Student: The target is an HTH arsR-type domain-containing protein, with this sequence: MSSDPVVAAAELFRALGAPARLTILRELTAGPRCVHELVTATEASQSLVSQHLRVLRGARLVRSERRGREIEYSLMDVHVGHLVEDALAHIGEDGAAQPGDAPDPTLDEGRSPAHEPASTRKDLP

The starting minibinder is: SKKELIIKLARFVEALKEGKPEKEIDKAFDEAIKEYRKEYNEDLSDDIIVMKLFDAYDYLVSQ

Computed backbone of the complex, before any changes:
């Protein structure tokens, strides 16, 4: 029974678990795209982009509509975009150097109340 | 032929499932598209052909 939300979320994260698929989703936050535009954005072959789109469609993260002689892809809904953006923001706001900066352990400097962790504050060393 | 199309489609899907090198996946992809164009003689973009091939494959494996 996969009605368990944790199991369903795990399946969704498996679909998100490829850099190329995240790149596709990120590109789609800016608006609908055809396959050739996504090939350019991901620098992957058309066959791989098409396969990634099939996986994303199957996971209901994107939708497709025929537009004349091409297929236009878009995010299924705004929640998908927020999920991708939040993940990327988390990596960058933690300050991990590559792929993103981790905060310097000492960069909670202005917060003399050491118990309050506004750890989302960006500190550029 | 339709038989050749099914064979080439199966090779493409199998290469994807097995994680073959990208060049091998690309070759199987291109062969399936060429075979589709030979069989149906339709003026469709590669994107539409690929979606039709995936839809057909997904239907067949659900039987």
């Amino acid at each position: 029974m996969s009605s368990d939300p944790v199991v369903a979320a795990a399946e969704l994260f498996r679909a998100l678990g490829a850099p190329a698929r995240l790149t596709i989703l990120r590109e789609l936050t800016a608006g609908p795209r055809c396959v050739h535009e996504l090939v350019t954005a991901t620098e992957a072959s058309q066959s791989l982009v098409s396969q990634h789109l099939r996986v994303l469609r199957g996971a209901r993260l994107v939708r497709s509509e025929r537009r004349g002689r091409e297929i236009e892809y878009s995010l299924m809904d705004v929640h998908v975009g927020h999920l991708v953006e939040d993940a990327l923001a988390h990596i960058g706001e933690d300050g991990a150097a590559q792929p993103g900066d981790a905060p310097d352990p000492t960069l909670d400097e202005g917060r003399s109340p050491a118990h309050e962790p506004a750890s989302t504050r960006k500190d550029l060393p | 032929s339709k038989k050749e199309l099914i064979i080439k489609l199966a090779r493409f899907v199998e290469a994807l499932k097995e994680g073959k090198p990208e060049k091998e996946i690309d070759k199987a992809f291109d062969e399936a598209i060429k075979e589709y164009r030979k069989e149906y003689n339709e003026d469709l973009s590669d994107d539409i052909i690929v979606m039709k091939l995936f839809d057909a494959y997904d239907y067949l494996v659900s039987q």

All structures and outcomes here are computed predictions, with no experimental test behind them.

How does the binder substitution D47H fare compared with the starting design?

Tutor: It is predicted to fare far better. The binder's D47, on helix 3, rests against target V35 but sits near the like charge of target E70. Histidine removes that charge, fits against target V35, S50, I71 and Y73, and hydrogen-bonds to S50 and Y73. Both effects probably help. The binder's M51 also shifts from target R57 and I71 to R54. This variant becomes the baseline.

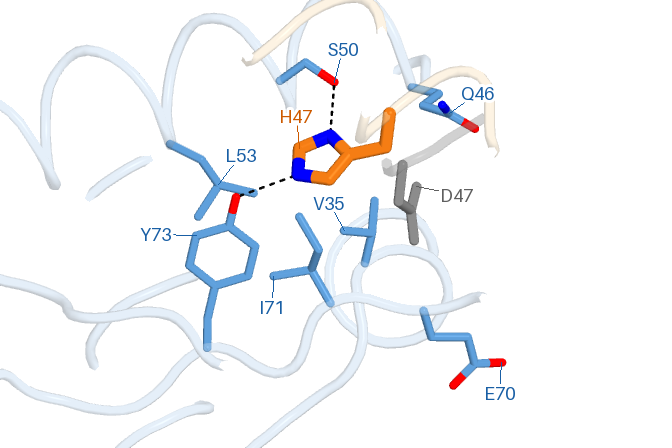
D47H beside target V35, S50, E70, I71 and Y73, with the old side chain gray, the new one orange and target residues blue. Dashes in these pictures mark polar contacts in a single prediction; some don't hold up in repeat predictions, and the text doesn't count them.

Student: What's H47Q likely to do to binding?

Tutor: Likely diminish it greatly. Glutamine can form hydrogen bonds too, but the variant has no reliable modelled placement. That suggests the site around target S50 and Y73 needs more than a polar group.

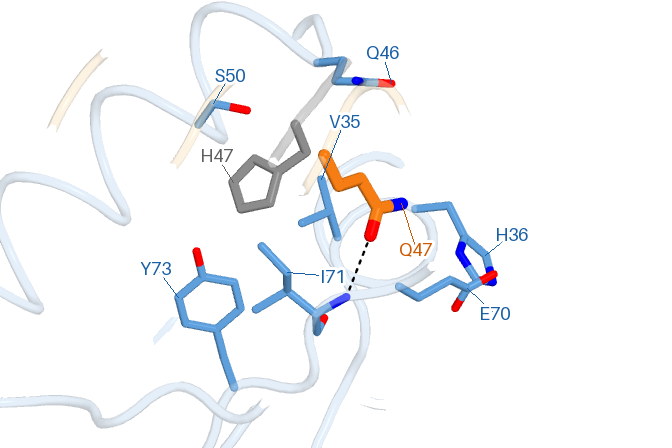
H47Q with target V35, S50, I71 and Y73.

Student: Is it true, as my colleague thinks, that H47W binds more poorly than the baseline?

Tutor: Yes, far more poorly, by prediction. The binder docks differently, with W47 against target M1, V55, G58 and A59 and hydrogen-bonded to the G58 backbone. Tryptophan is probably too bulky for the histidine's site.

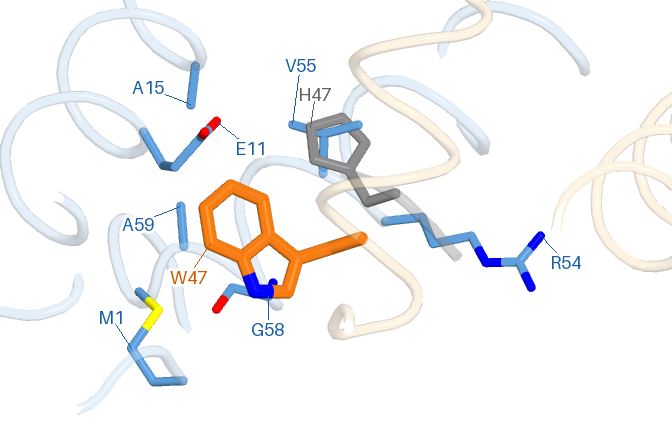
H47W near target M1, V55, G58 and A59, with the old binder laid onto the new pose.

Student: Evaluate F54P: better binder, worse binder, or equivalent?

Tutor: A far worse predicted binder. The binder's F54 lies against target S50, Q51 and R54, and with proline no trustworthy complex emerges. Proline removes the ring and may also distort helix 3.

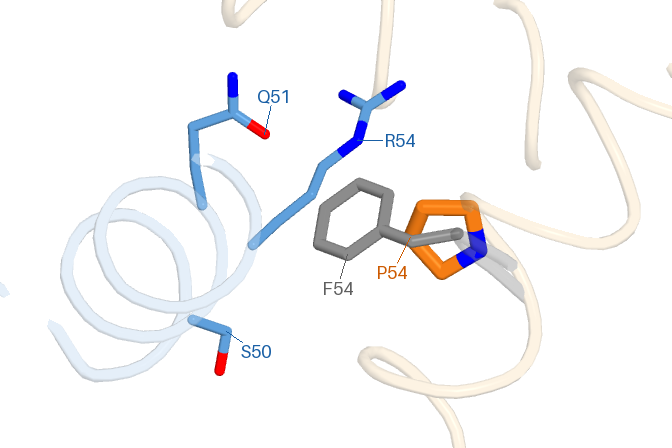
F54P laid onto the earlier design's pose, beside target S50, Q51 and R54.

Student: Does E22K+D43T make this binder stickier to the target?

Tutor: No, it is modelled as less sticky. On binder helix 2, E22 hydrogen-bonds to the side chain and backbone of target S45 and touches target L48, whereas lysine only grazes S45. In the binder's loop, T43 turns a marginal contact with target R69 into packing and a backbone hydrogen bond. Losing E22's bonds may outweigh that, but this trial cannot separate the substitutions.

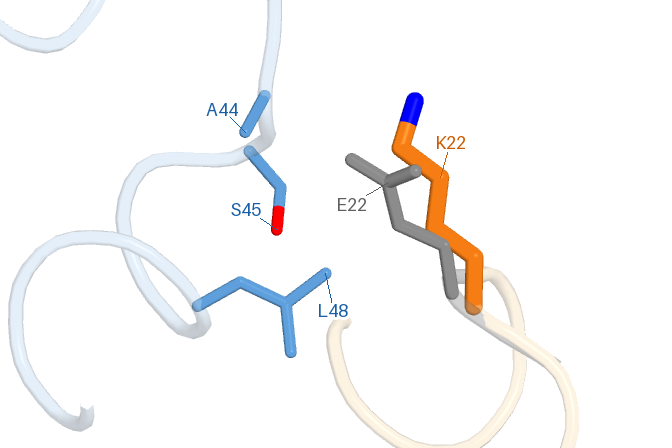
E22K with target A44, S45 and L48.

Student: How does V13M+I48E fare against the baseline?

Tutor: It fares better in the predictions. On binder helix 3, I48 leans on target R66 and I71. Glutamate keeps the I71 contact and forms a salt bridge with R66, while binder M51 regains target R57. Binder position 13 only brushes target R54 either way. The salt bridge is a plausible cause, though neither substitution is tried alone. Both join the baseline.

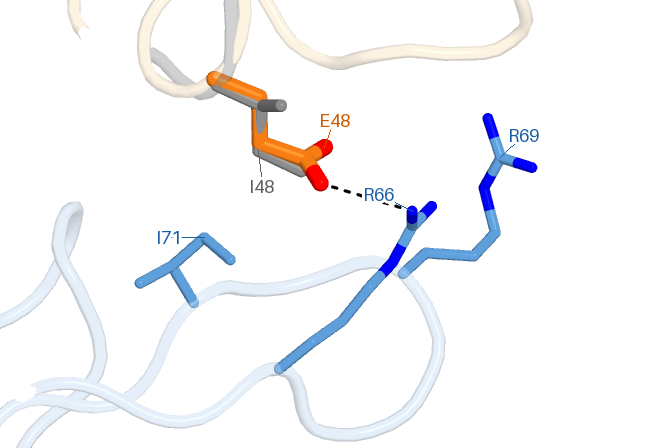
I48E with target R66, R69 and I71.

Student: What's L9F likely to do to binding?

Tutor: Likely enhance it. Neither residue at this position on binder helix 1 keeps steady contact with the target, so the contacts don't explain the gain. L9F is carried forward.

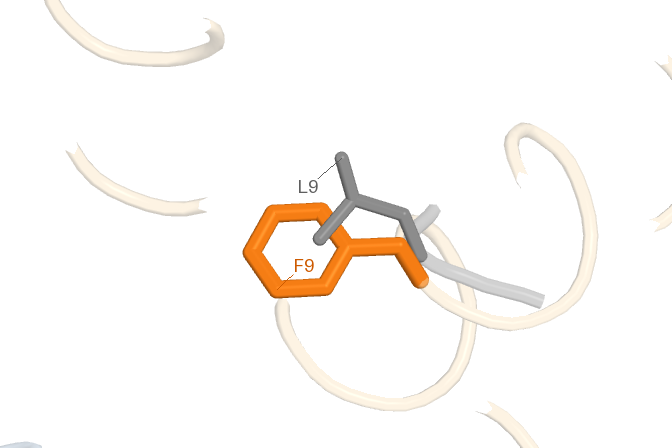
L9F, with no target residue close enough to draw.

Student: My colleague thinks M51E binds more poorly than the baseline. Is that true?

Tutor: Yes, predicted binding is far weaker. The binder's M51 lies along target R54 and R57. Glutamate makes a salt bridge with R57 and a hydrogen bond to target Y73, but binder H47 loses a contact it now has with target L53. The new bonds may not repay the lost packing and the cost of stripping water from a charge.

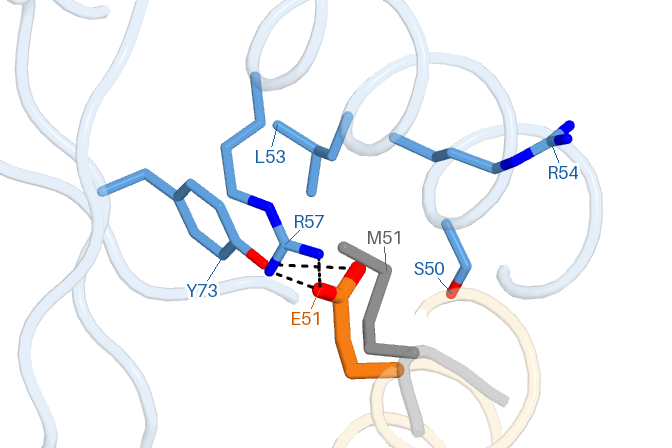
M51E with target L53, R54, R57 and Y73.

Student: Evaluate H47A: better, worse, or equivalent?

Tutor: Far worse, as computed. Alanine reaches only target V35, giving up S50, L53 and Y73 along with the hydrogen bonds. Apparently histidine contributes much more than the absence of a negative charge.

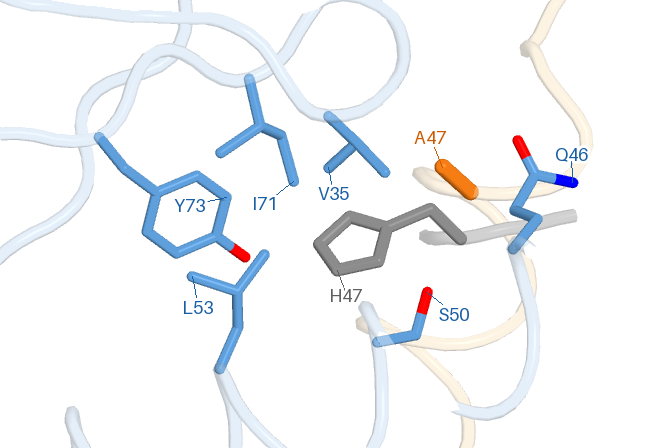
H47A with target V35, S50, L53 and Y73.

Student: Does K2L make the binder stickier?

Tutor: No, it is expected to be about equally sticky. Neither lysine nor leucine at this spot on binder helix 1 has a lasting target contact. The baseline keeps K2.

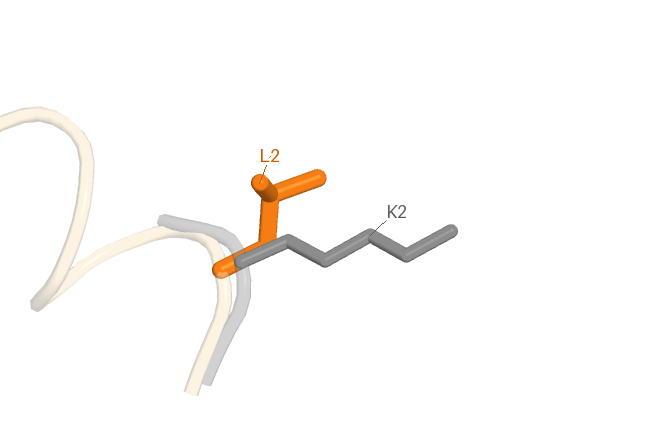
K2L, with no target residue near enough to show.

Student: How does F12N fare compared with the baseline?

Tutor: It is predicted to fare worse. The ring of F12, on binder helix 1, rests on target S47, and asparagine loses that contact. Binder M51 picks up target S50, seemingly too little to compensate.

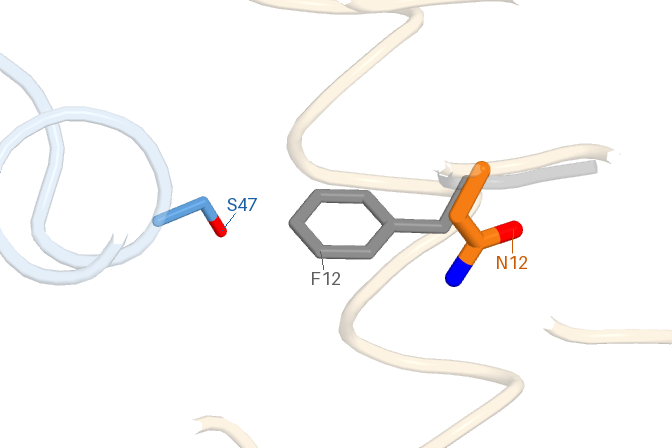
F12N with target S47.

Student: What's F54V likely to do to binding?

Tutor: Likely diminish it sharply. Valine still touches target R54 but loses S50 and Q51. Together with the proline result, this suggests that the broad ring is needed to cover this stretch of target helix, although both replacements also suit a helix less well.

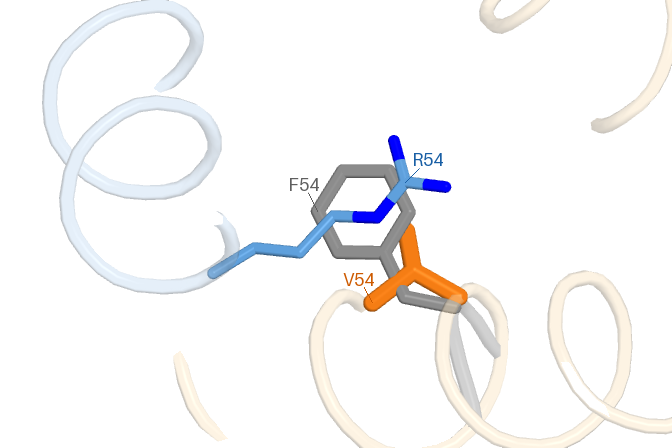
F54V near target R54, with the old binder laid onto the new pose.

Student: Does D26P+F54I bind more poorly than the baseline, as my colleague thinks?

Tutor: Yes, far more poorly in the predictions, with no dependable placement. Proline removes the carboxylate through which binder D26 hydrogen-bonds to target S45 and S47, and it may bend helix 2. Isoleucine removes the ring that covers target S50, Q51 and R54. Either or both could be responsible.

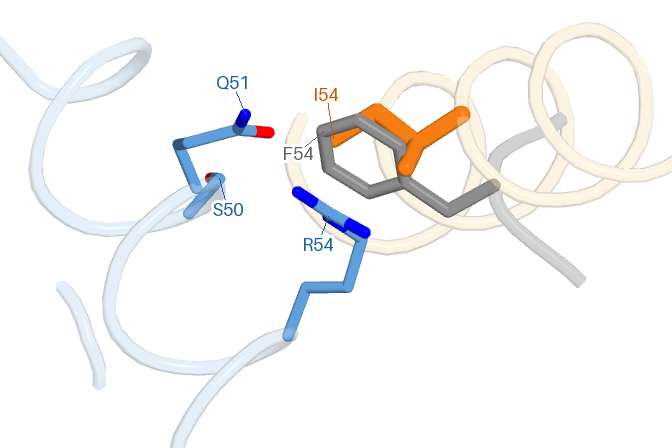
F54I with target S50, Q51 and R54.

Student: Evaluate E48N: better, worse, or equivalent?

Tutor: About equivalent, as modelled. Asparagine gives up the salt bridge with target R66, keeps target I71 and hydrogen-bonds to the backbone of target R69. Binder loop residues L44 and S45 also gain backbone hydrogen bonds with R69, although binder R37 comes near its like charge. These changes may cancel out. The baseline keeps E48.

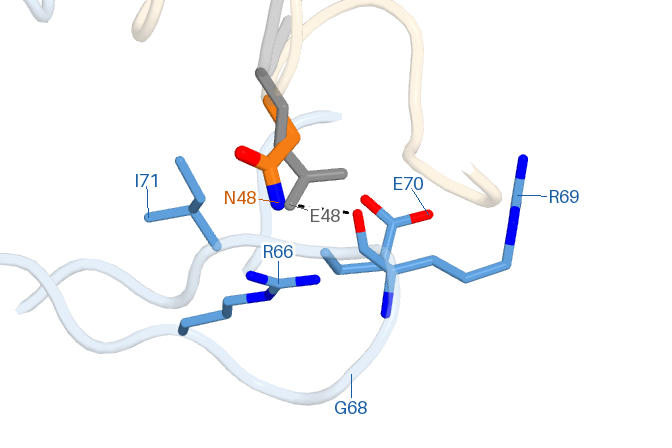
E48N with target R66, R69 and I71.

Student: Does E31A make the binder stickier?

Tutor: No, predicted stickiness is about the same. This position on binder helix 2 has no persistent target contact before or after, and E31 stays.

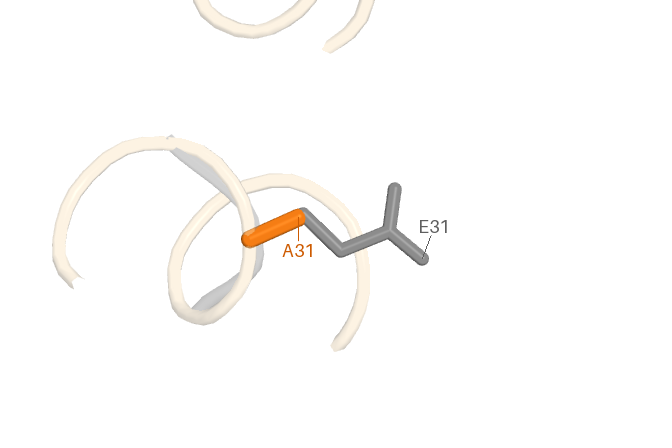
E31A, with no target residue within drawing range.

Student: How does H47I fare against the baseline?

Tutor: It is computed to fare far worse. Isoleucine touches target V35 and S50 but loses L53 and Y73, and its side chain cannot hydrogen-bond. Nonpolar bulk seems a poor replacement for a compact polar ring.

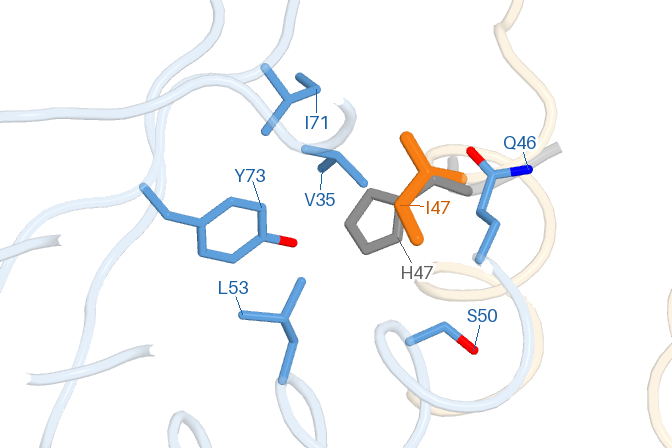
H47I with target V35, S50, L53 and Y73.

Student: Which design ranks highest overall?

Tutor: The one carrying L9F+V13M+D47H+I48E, predicted to bind far better than the start, with a confidently modelled interface: SKKELIIKFARFMEALKEGKPEKEIDKAFDEAIKEYRKEYNEDLSDHEIVMKLFDAYDYLVSQ

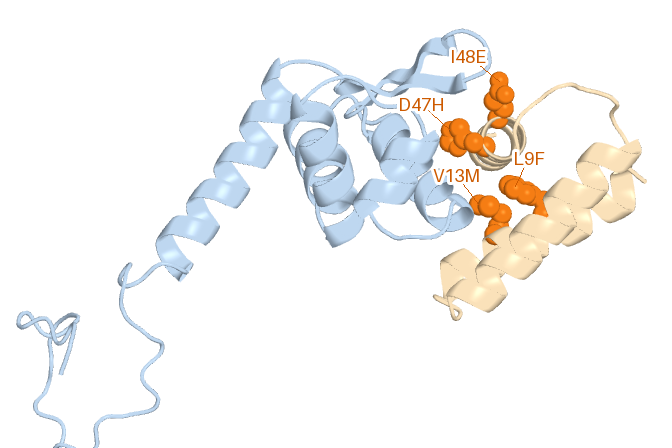
The final complex, with the target pale blue, the binder pale orange and side chains that differ from the start as orange spheres.

Student: What does this target want from a binder?

Tutor: The predictions favor a helix 3 with histidine at 47, hydrogen-bonded to target S50 and Y73, a flexible nonpolar methionine at 51 along target R54 and R57, and an aromatic ring at 54 across target S50, Q51 and R54.

Around these, binder D43, E48, D55 and D58 pair with target R69, R66, R57 and R54 respectively, though asparagine serves about as well at 48, and 55 and 58 are never varied. Binder E22 and D26 supply hydrogen bonds around target S45 and S47, while binder F12, L16, I25 and F29 add nonpolar packing. Phenylalanine is also favored at binder position 9, despite having no steady target contact.

In the binder, the predictions argue against replacing H47, putting a negative charge at 51, shrinking the rings at 12 or 54, and placing proline in the contact helices.